The surface that the binder covers on the RNA polymerase sigma-70 factor from Fulvivirgaceae is mostly helical and hydrophobic. Leucines and aromatic residues near the target's C-terminus form much of it, with several arginines nearby. The binder is a 65-residue minibinder with three helices. All structures and binding effects described here are computed predictions, not laboratory measurements.

Target sequence: MIENRLIDNGRSMLMGEESPVDEVARIVDEEVLIRKTFEHDPQEGCELLFRKYYTILCSHAVRFVYSHDVAEDLVSEIFCKFWNDQIYASITTSYRAYLFKAVRYSAYNYVKWELSRRNKTVSPEEHLFDISSLKPEQALLYDELAHEINQIIDNLPNQCKRVFLLSRFENKKYKEIADELGISVKAVEAHISKALDILRRNLKSEDLLVWLILFGSMQ

Starting design: DEWKEKYDELKDLLLNPNSSDEDEIWEAFKELFEAYKKYLKEKYGPGSLPPGNPGFYILYILFYK

This is the structural model for those sequences.
Amino acid sequence: MIENRLIDNGRSMLMGEESPVDEVARIVDEEVLIRKTFEHDPQEGCELLFRKYYTILCSHAVRFVYSHDVAEDLVSEIFCKFWNDQIYASITTSYRAYLFKAVRYSAYNYVKWELSRRNKTVSPEEHLFDISSLKPEQALLYDELAHEINQIIDNLPNQCKRVFLLSRFENKKYKEIADELGISVKAVEAHISKALDILRRNLKSEDLLVWLILFGSMQ
Amino acid sequence: DEWKEKYDELKDLLLNPNSSDEDEIWEAFKELFEAYKKYLKEKYGPGSLPPGNPGFYILYILFYK
């Protein structure tokens, strides 16, 4: 999930930021509208879902596959399967929850495939990194590491999280973030520094070594 | 390749498990990030980050300001 609670409209505190309670109520209302649309016309329901979630799902996928092109392909395939296999008819709780889970699952499979493929083409220079060609389970280790990092991000203090997500997932420069949120650039820098400090405190040397092995194997 | 030297330096720090200097480890990560970013810019041209490399995205998340 791309932290939709805080950035779905890109609003600053000065623009009447939505409370957590109001955000939940809005999401519930949107789910009811989407379900009624599907009951009336499944094609219109799918079009509504695509318009609401395509860009957000692509941004979410990028957190795992680190490529906008790959993210777009994965999300497009998810929507194609959702329509072609009539998956909408089996959704009993949340279309949003299904779509975000589908993105994570697809992204995980892509990363697993990519890691397996790259390990078979190791150059002589990559051999010097002493990367034990840990078998296909390297994709599982990567998923666990990415999950830990995303959990730390999800648990950041609200202002730190807002600033960090705008910087990392929306690629906004500090001045743009400051203008959008109505705070100083110095405050943006402080929030980024705090977020990075929290990340550093929660990542262990073992996690960094796993990362090092994975990074080397991808070259 | 400059990033390969930074990678080896970081590897040596991490393979010394009794090292308590977290600042040195994190500076080594930062140096690797900058060297790899320079490498990607030279190889693929300006603005070609991140190019489908999950490991680089983790570096970006941790060190880009």

At the start, binder helices 1 and 2 lie against target L208, W211, L212 and F215. Helix 3 reaches from target W211 toward Y142, R168 and F169.

## Candidate 1: F29E/I58F

In the F29E/I58F variant, the binder's predicted hold on the target is far weaker. Beforehand, F29 in helix 2 rests on target L208 and W211, while I58 in helix 3 fits among target Y142, L145, I149 and W211. The variant cannot be placed reliably. Burying a charge and crowding a pocket are both plausible causes. The starting design remains the running best.

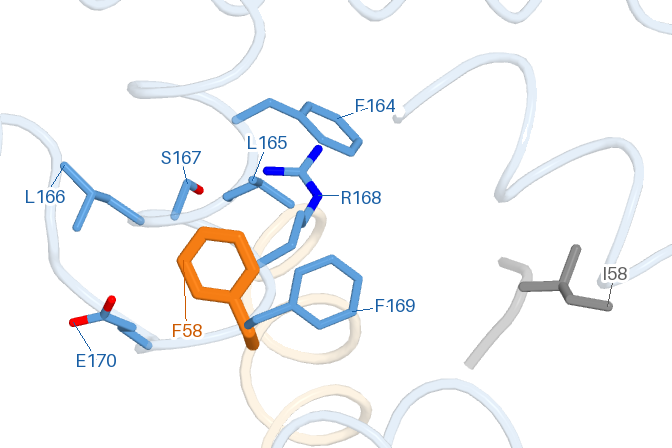
I58F overlaid on the earlier pose near target F164, R168 and F169, with the old side chain gray, the new one orange and target residues blue. Each close-up shows one of several predicted models, with close polar atoms joined by dashes; the description keeps to bonds found in a majority of the models.

## Candidate 2: G55N

For G55N, predicted binding moves neither up nor down. The backbone of G55 in helix 3 hydrogen-bonds to target W211. With asparagine, the pose shifts and that bond gives way to packing against target F215 and M218, which may be an even trade. The swap is not kept.

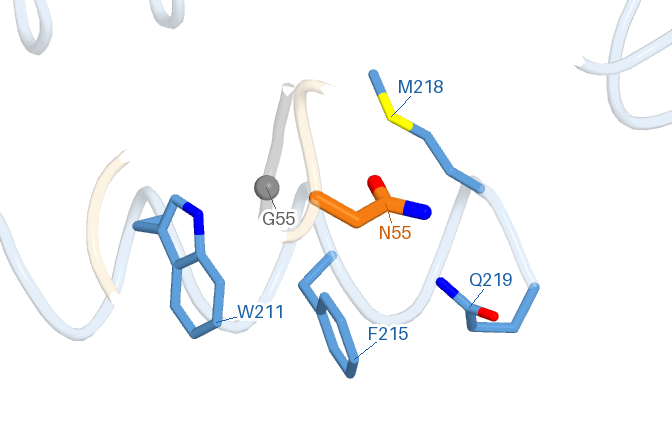
G55N beside target W211, F215, M218 and Q219.

## Candidate 3: L14I

Relative to the running best, L14I is predicted to bind better. L14 in helix 1 touches target L208, L209 and L212, and isoleucine keeps L208 and L212. The pose shifts, moving binder L10 from target L212 to W211. The beta-branched side chain may seat the helix more favorably, although the contacts alone do not explain the gain. L14I is carried forward.

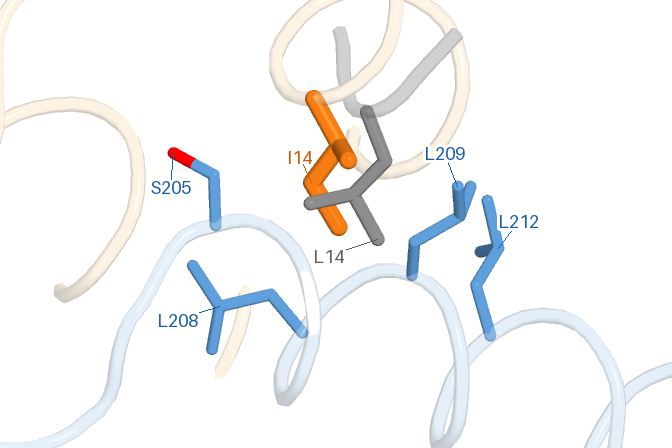
L14I among target S205, L208, L209 and L212.

## Candidate 4: Y7V/Y64W

Y7V/Y64W strongly disfavors modelled binding to the target. Y7 in helix 1 lies across target L212, F215 and G216 and hydrogen-bonds to the L212 backbone. Valine reaches only F215, and binder L32 loses its own contact with that residue. In the binder's tail, W64 preserves the backbone bond to target R168. Losing the reach and hydroxyl of Y7 could account for the drop, but neither swap is tested alone. Both are discarded.

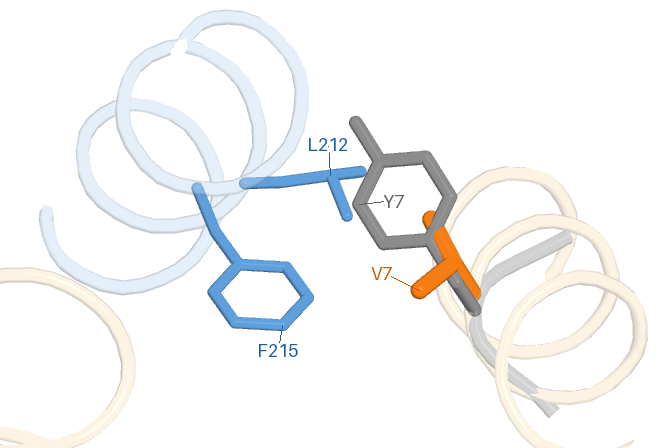
Y7V near target L212 and F215, with the old binder overlaid on the new pose.

## Candidate 5: Y57Q

The computed verdict on Y57Q is essentially unchanged binding. Y57 in helix 3 leans on target R63, F64 and Y66, whereas glutamine only grazes target Y142. Binder F63 gains target R200, and binder L10 returns from W211 to L212. Either the ring contributes little or these adjustments offset its loss. The running best keeps Y57.

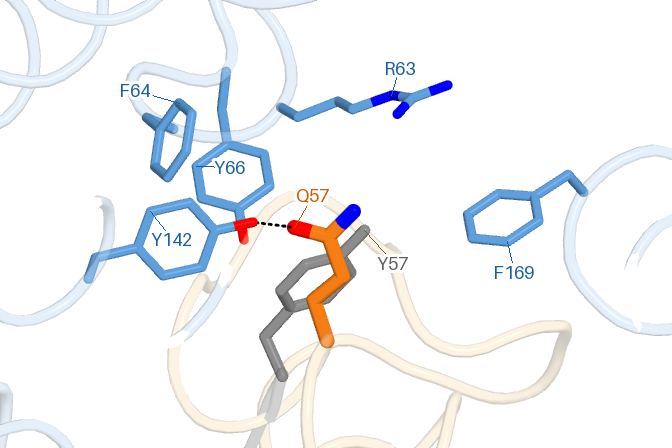
Y57Q with target R63, F64, Y66 and Y142.

## Candidate 6: W26E/Y36V/N53L

With W26E/Y36V/N53L, the binder's hold is expected to be much weaker. In the running best, helix 2 sets W26 against target R200 and L203 and Y36 against target F215, while loop residue N53 meets target M218. No dependable pose emerges after the swaps. Removing two aromatic side chains may deprive helix 2 of its support, though N53L could also contribute. None is retained.

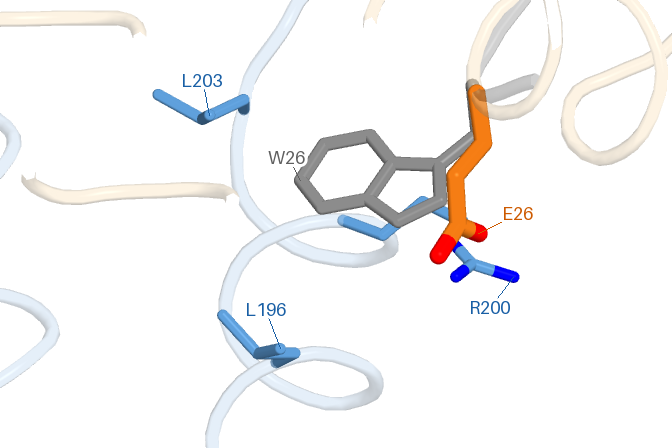
W26E overlaid on the earlier pose, beside target L196, R200 and L203.

## Candidate 7: F29Y/Y57M

For F29Y/Y57M, the direction of predicted binding is sharply downward. Binder Y29 keeps the phenylalanine's contacts with target L208 and W211 and adds a hydrogen bond to the L208 backbone. Binder M57 holds target Y66 but lets go of R63 and F64. Since position 57 tolerates glutamine, one possibility is that burying the new hydroxyl costs more than its bond repays, but the pair leaves this unresolved. Both swaps are dropped.

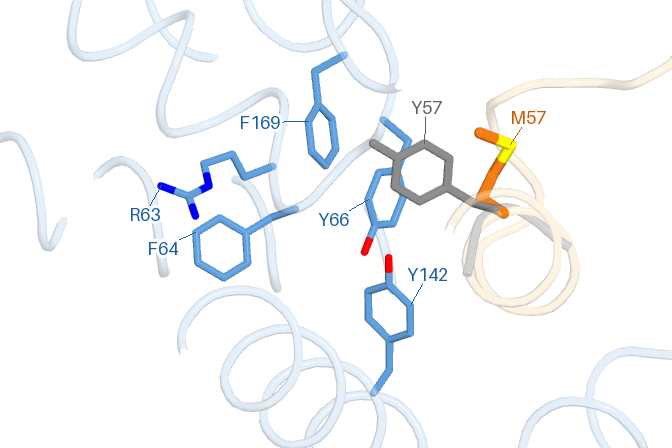
Y57M with target R63, F64, Y66 and F169.

## Candidate 8: W3T/F56V

Relative to the running best, W3T/F56V is predicted to bind far worse. W3, at the start of helix 1, covers target F215 and Q219, while threonine makes no lasting contact. Position 56 in helix 3 only brushes target F215 with either side chain, and binder Y57 loses target R63. Less aromatic cover around F215 is a plausible reason, with each swap's share unknown. The running best stands.

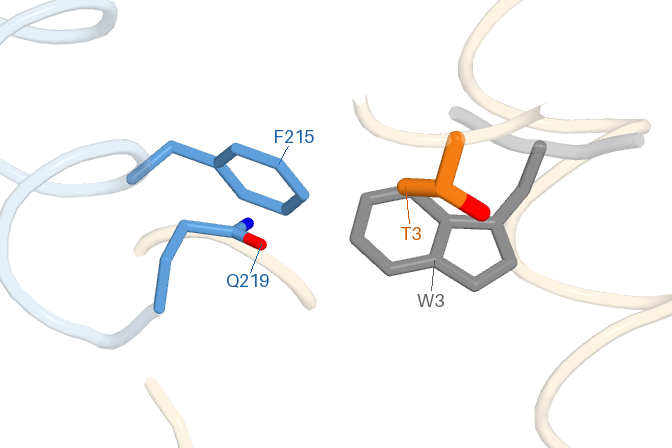
W3T next to target F215 and Q219.

## Candidate 9: P54L/I61V

P54L/I61V within helix 3 disfavors predicted binding. Binder L54 meets target Y66, Y142 and M218, just as proline does. Binder V61 retains target F164, F169 and the backbone bond to R168, and adds Y66. Only the contact of binder Y57 with target R63 disappears, so the contacts do not explain the decline. Neither swap is kept.

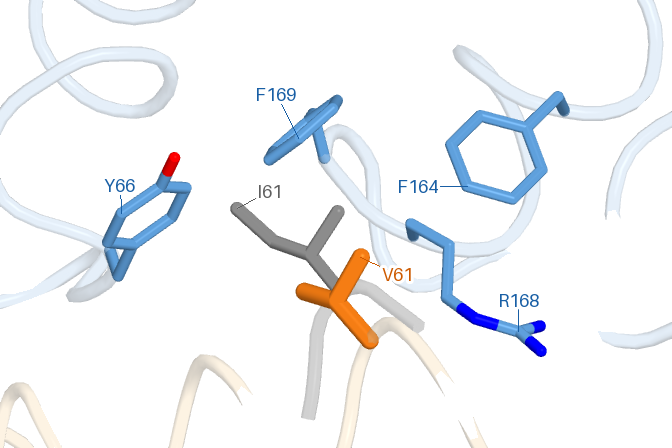
I61V among target Y66, F164, R168 and F169.

## Candidate 10: W3F/Y36T/K65Q

The modelled verdict on W3F/Y36T/K65Q is greatly reduced binding. Before the swaps, binder W3 and Y36 both press on target F215, W3 also meets Q219, and the binder's terminal K65 skims target Y174. The variant has no trustworthy placement. Shrinking two side chains around the same phenylalanine may undermine that patch. The set is discarded.

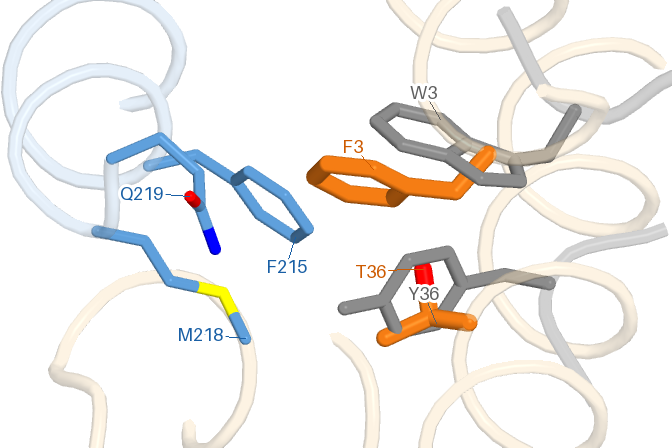
W3F/Y36T around target F215, M218 and Q219.

## Candidate 11: N18E/Y64A

In the N18E/Y64A variant, the binder's computed hold on the target is stronger. Binder loop position 18 has no persistent contact before or after. A64 keeps the bond to target R168, which uses the binder's backbone and needs no ring. As the pose shifts, binder P54 gains target L214 and binder Y57 loses target R63. These small changes leave the source of the gain unclear. Both swaps join L14I in the running best.

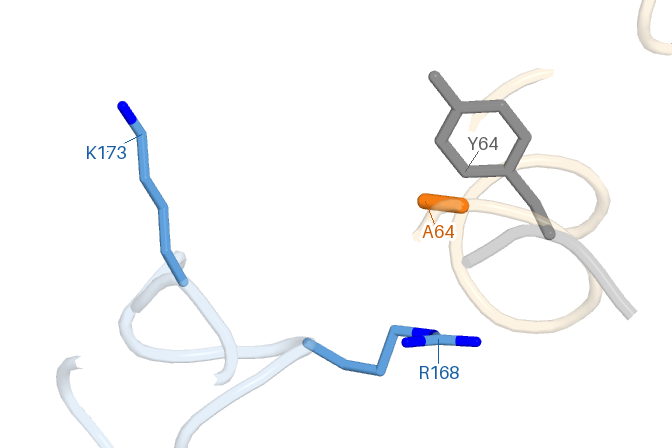
Y64A beside target R168 and K173.

## Candidate 12: G55A

For G55A, expected binding shows no clear movement. Alanine preserves the backbone bond to target W211 and adds packing on target L214 and F215. The pose shifts, however, and binder P54 and Y57 lose target L214 and Y142, respectively. Gains and losses appear to cancel, and the running best is unchanged.

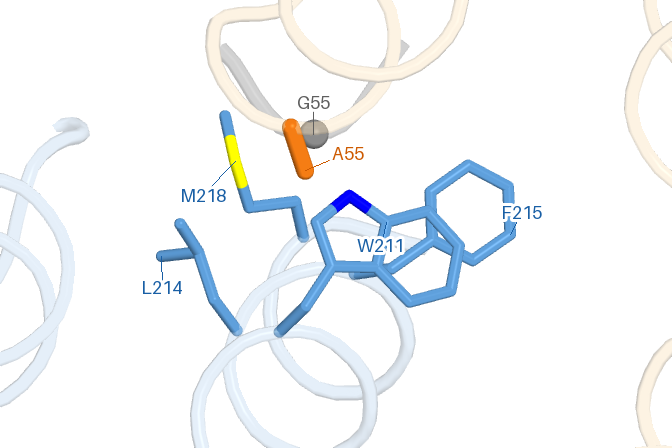
G55A near target W211, L214 and F215, with the old binder overlaid on the new pose.

## Candidate 13: D8E/G55A/L62F

Relative to the running best, D8E/G55A/L62F is predicted to bind better. At the end of helix 3, L62 touches only target L199, while the larger phenylalanine also spans R200 and L203. Binder A55 again adds target L214 and F215, and position 8 in helix 1 still makes no stable contact. In the shifted pose, binder E22 rests on target R201 and hydrogen-bonds to its backbone.

G55A alone is neutral, so the gain seems to require at least one of its partners. Fuller packing by F62 would fit, but that swap is not isolated. All three are carried forward.

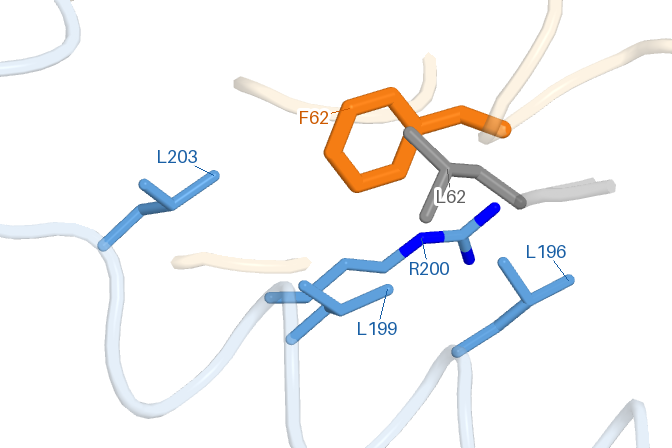
L62F against target L196, L199, R200 and L203.

## Candidate 14: W3F/I14L/G52F

W3F/I14L/G52F heavily disfavors computed binding. Binder F3 still meets target F215 and Q219, and L14 adds target S205 to its leucine neighbors. In the loop before helix 3, G52 has a backbone bond to target R118, which phenylalanine exchanges for packing on V111, E114 and R118. Binder E22 loses target R201, and binder W26 loses target L203. The lost bonds, the smaller ring at position 3 and the reversal of L14I could each matter. None of the swaps is kept.

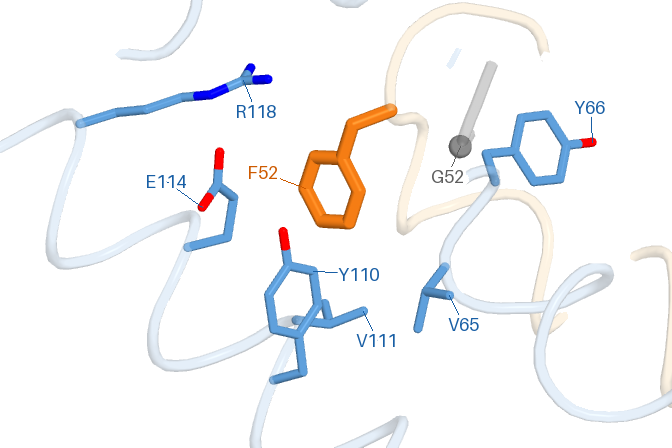
G52F with target Y66, V111, E114 and R118.

## Candidate 15: I14V/L32R/Y36N

The predicted verdict on I14V/L32R/Y36N is severely reduced binding. In the running best, I14 sits on target L208, L209 and L212. In helix 2, L32 covers target W211 and F215, while Y36 touches F215 and hydrogen-bonds to target Q219. The variant's position on the target is too uncertain to describe. A charge at binder position 32 and two shorter side chains probably suit this hydrophobic face poorly. The running best stands.

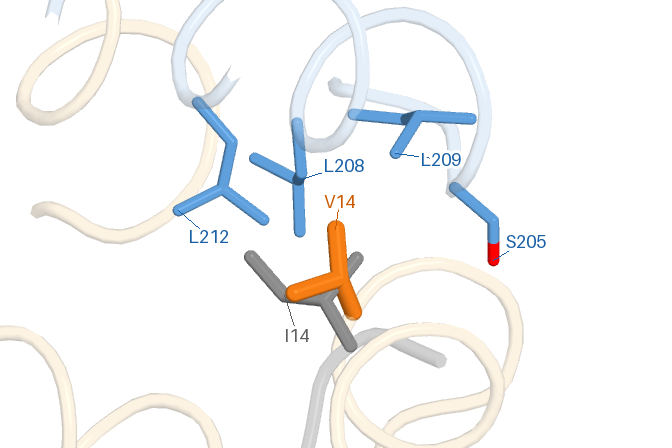
I14V overlaid on the earlier pose, near target L208, L209 and L212.

## Candidate 16: L59E

In the L59E variant, the binder's modelled hold is far weaker. L59 in helix 3 lies against target W211, whereas glutamate finds no steady partner. The pose shifts, and binder P54, F56 and I58 lose target E114, F215 and Y66, respectively. New contacts, including binder L10 and F33 on target W211, do not compensate. This single swap suggests that a carboxylate is costly to bury beside the tryptophan. L59 stays.

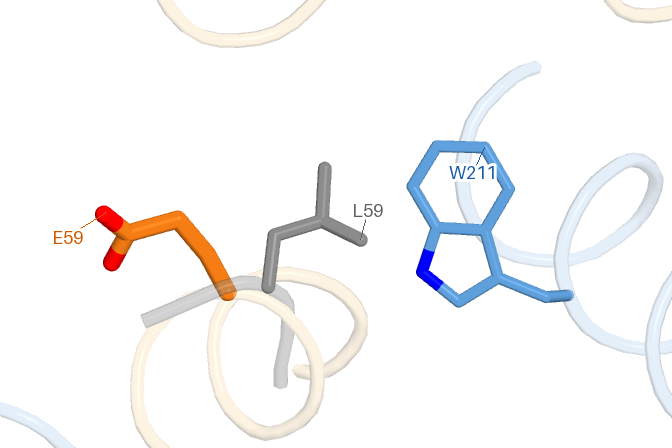
L59E beside target W211.

## The final design

The overall best is candidate 13, which carries D8E/L14I/N18E/G55A/L62F/Y64A and is predicted to bind far better than the start.

Final sequence: DEWKEKYEELKDLILNPESSDEDEIWEAFKELFEAYKKYLKEKYGPGSLPPGNPAFYILYIFFAK

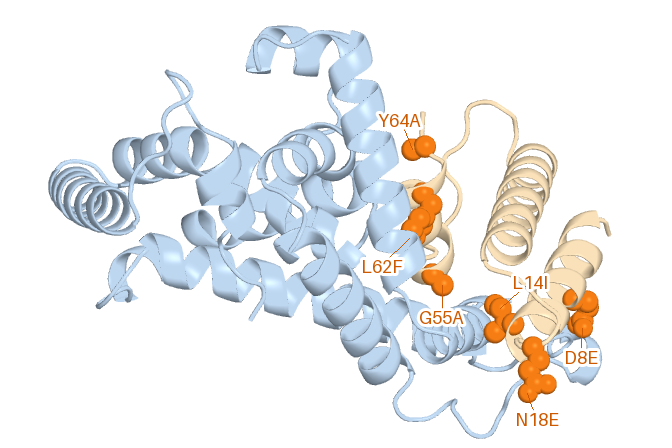
The final complex, with the target pale blue, the binder pale orange and side chains that differ from the start as orange spheres.

The predictions favor broad hydrophobic cover of target L208, W211, L212 and F215. Single swaps give the clearest guidance: isoleucine over leucine at binder position 14, and leucine over glutamate at 59. Combined swaps suggest keeping the binder's large aromatics W3, Y7 and Y36 around target F215, its nonpolar F29, L32 and I58 around target W211, and its W26 and F62 against target R200 and L203. They also support retaining P54 and I61 in helix 3.

Several hydrogen bonds use the binder's backbone, from G52 to target R118, A55 to target W211, and I61 and A64 to target R168. Alanine suffices at binder position 64, position 55 accepts glycine, alanine or asparagine, and position 57 tolerates glutamine. The predictions argue against placing charges in the hydrophobic face, trimming the aromatics that helices 1 and 2 set against the target, or assuming that an extra contact or hydrogen bond will improve a design.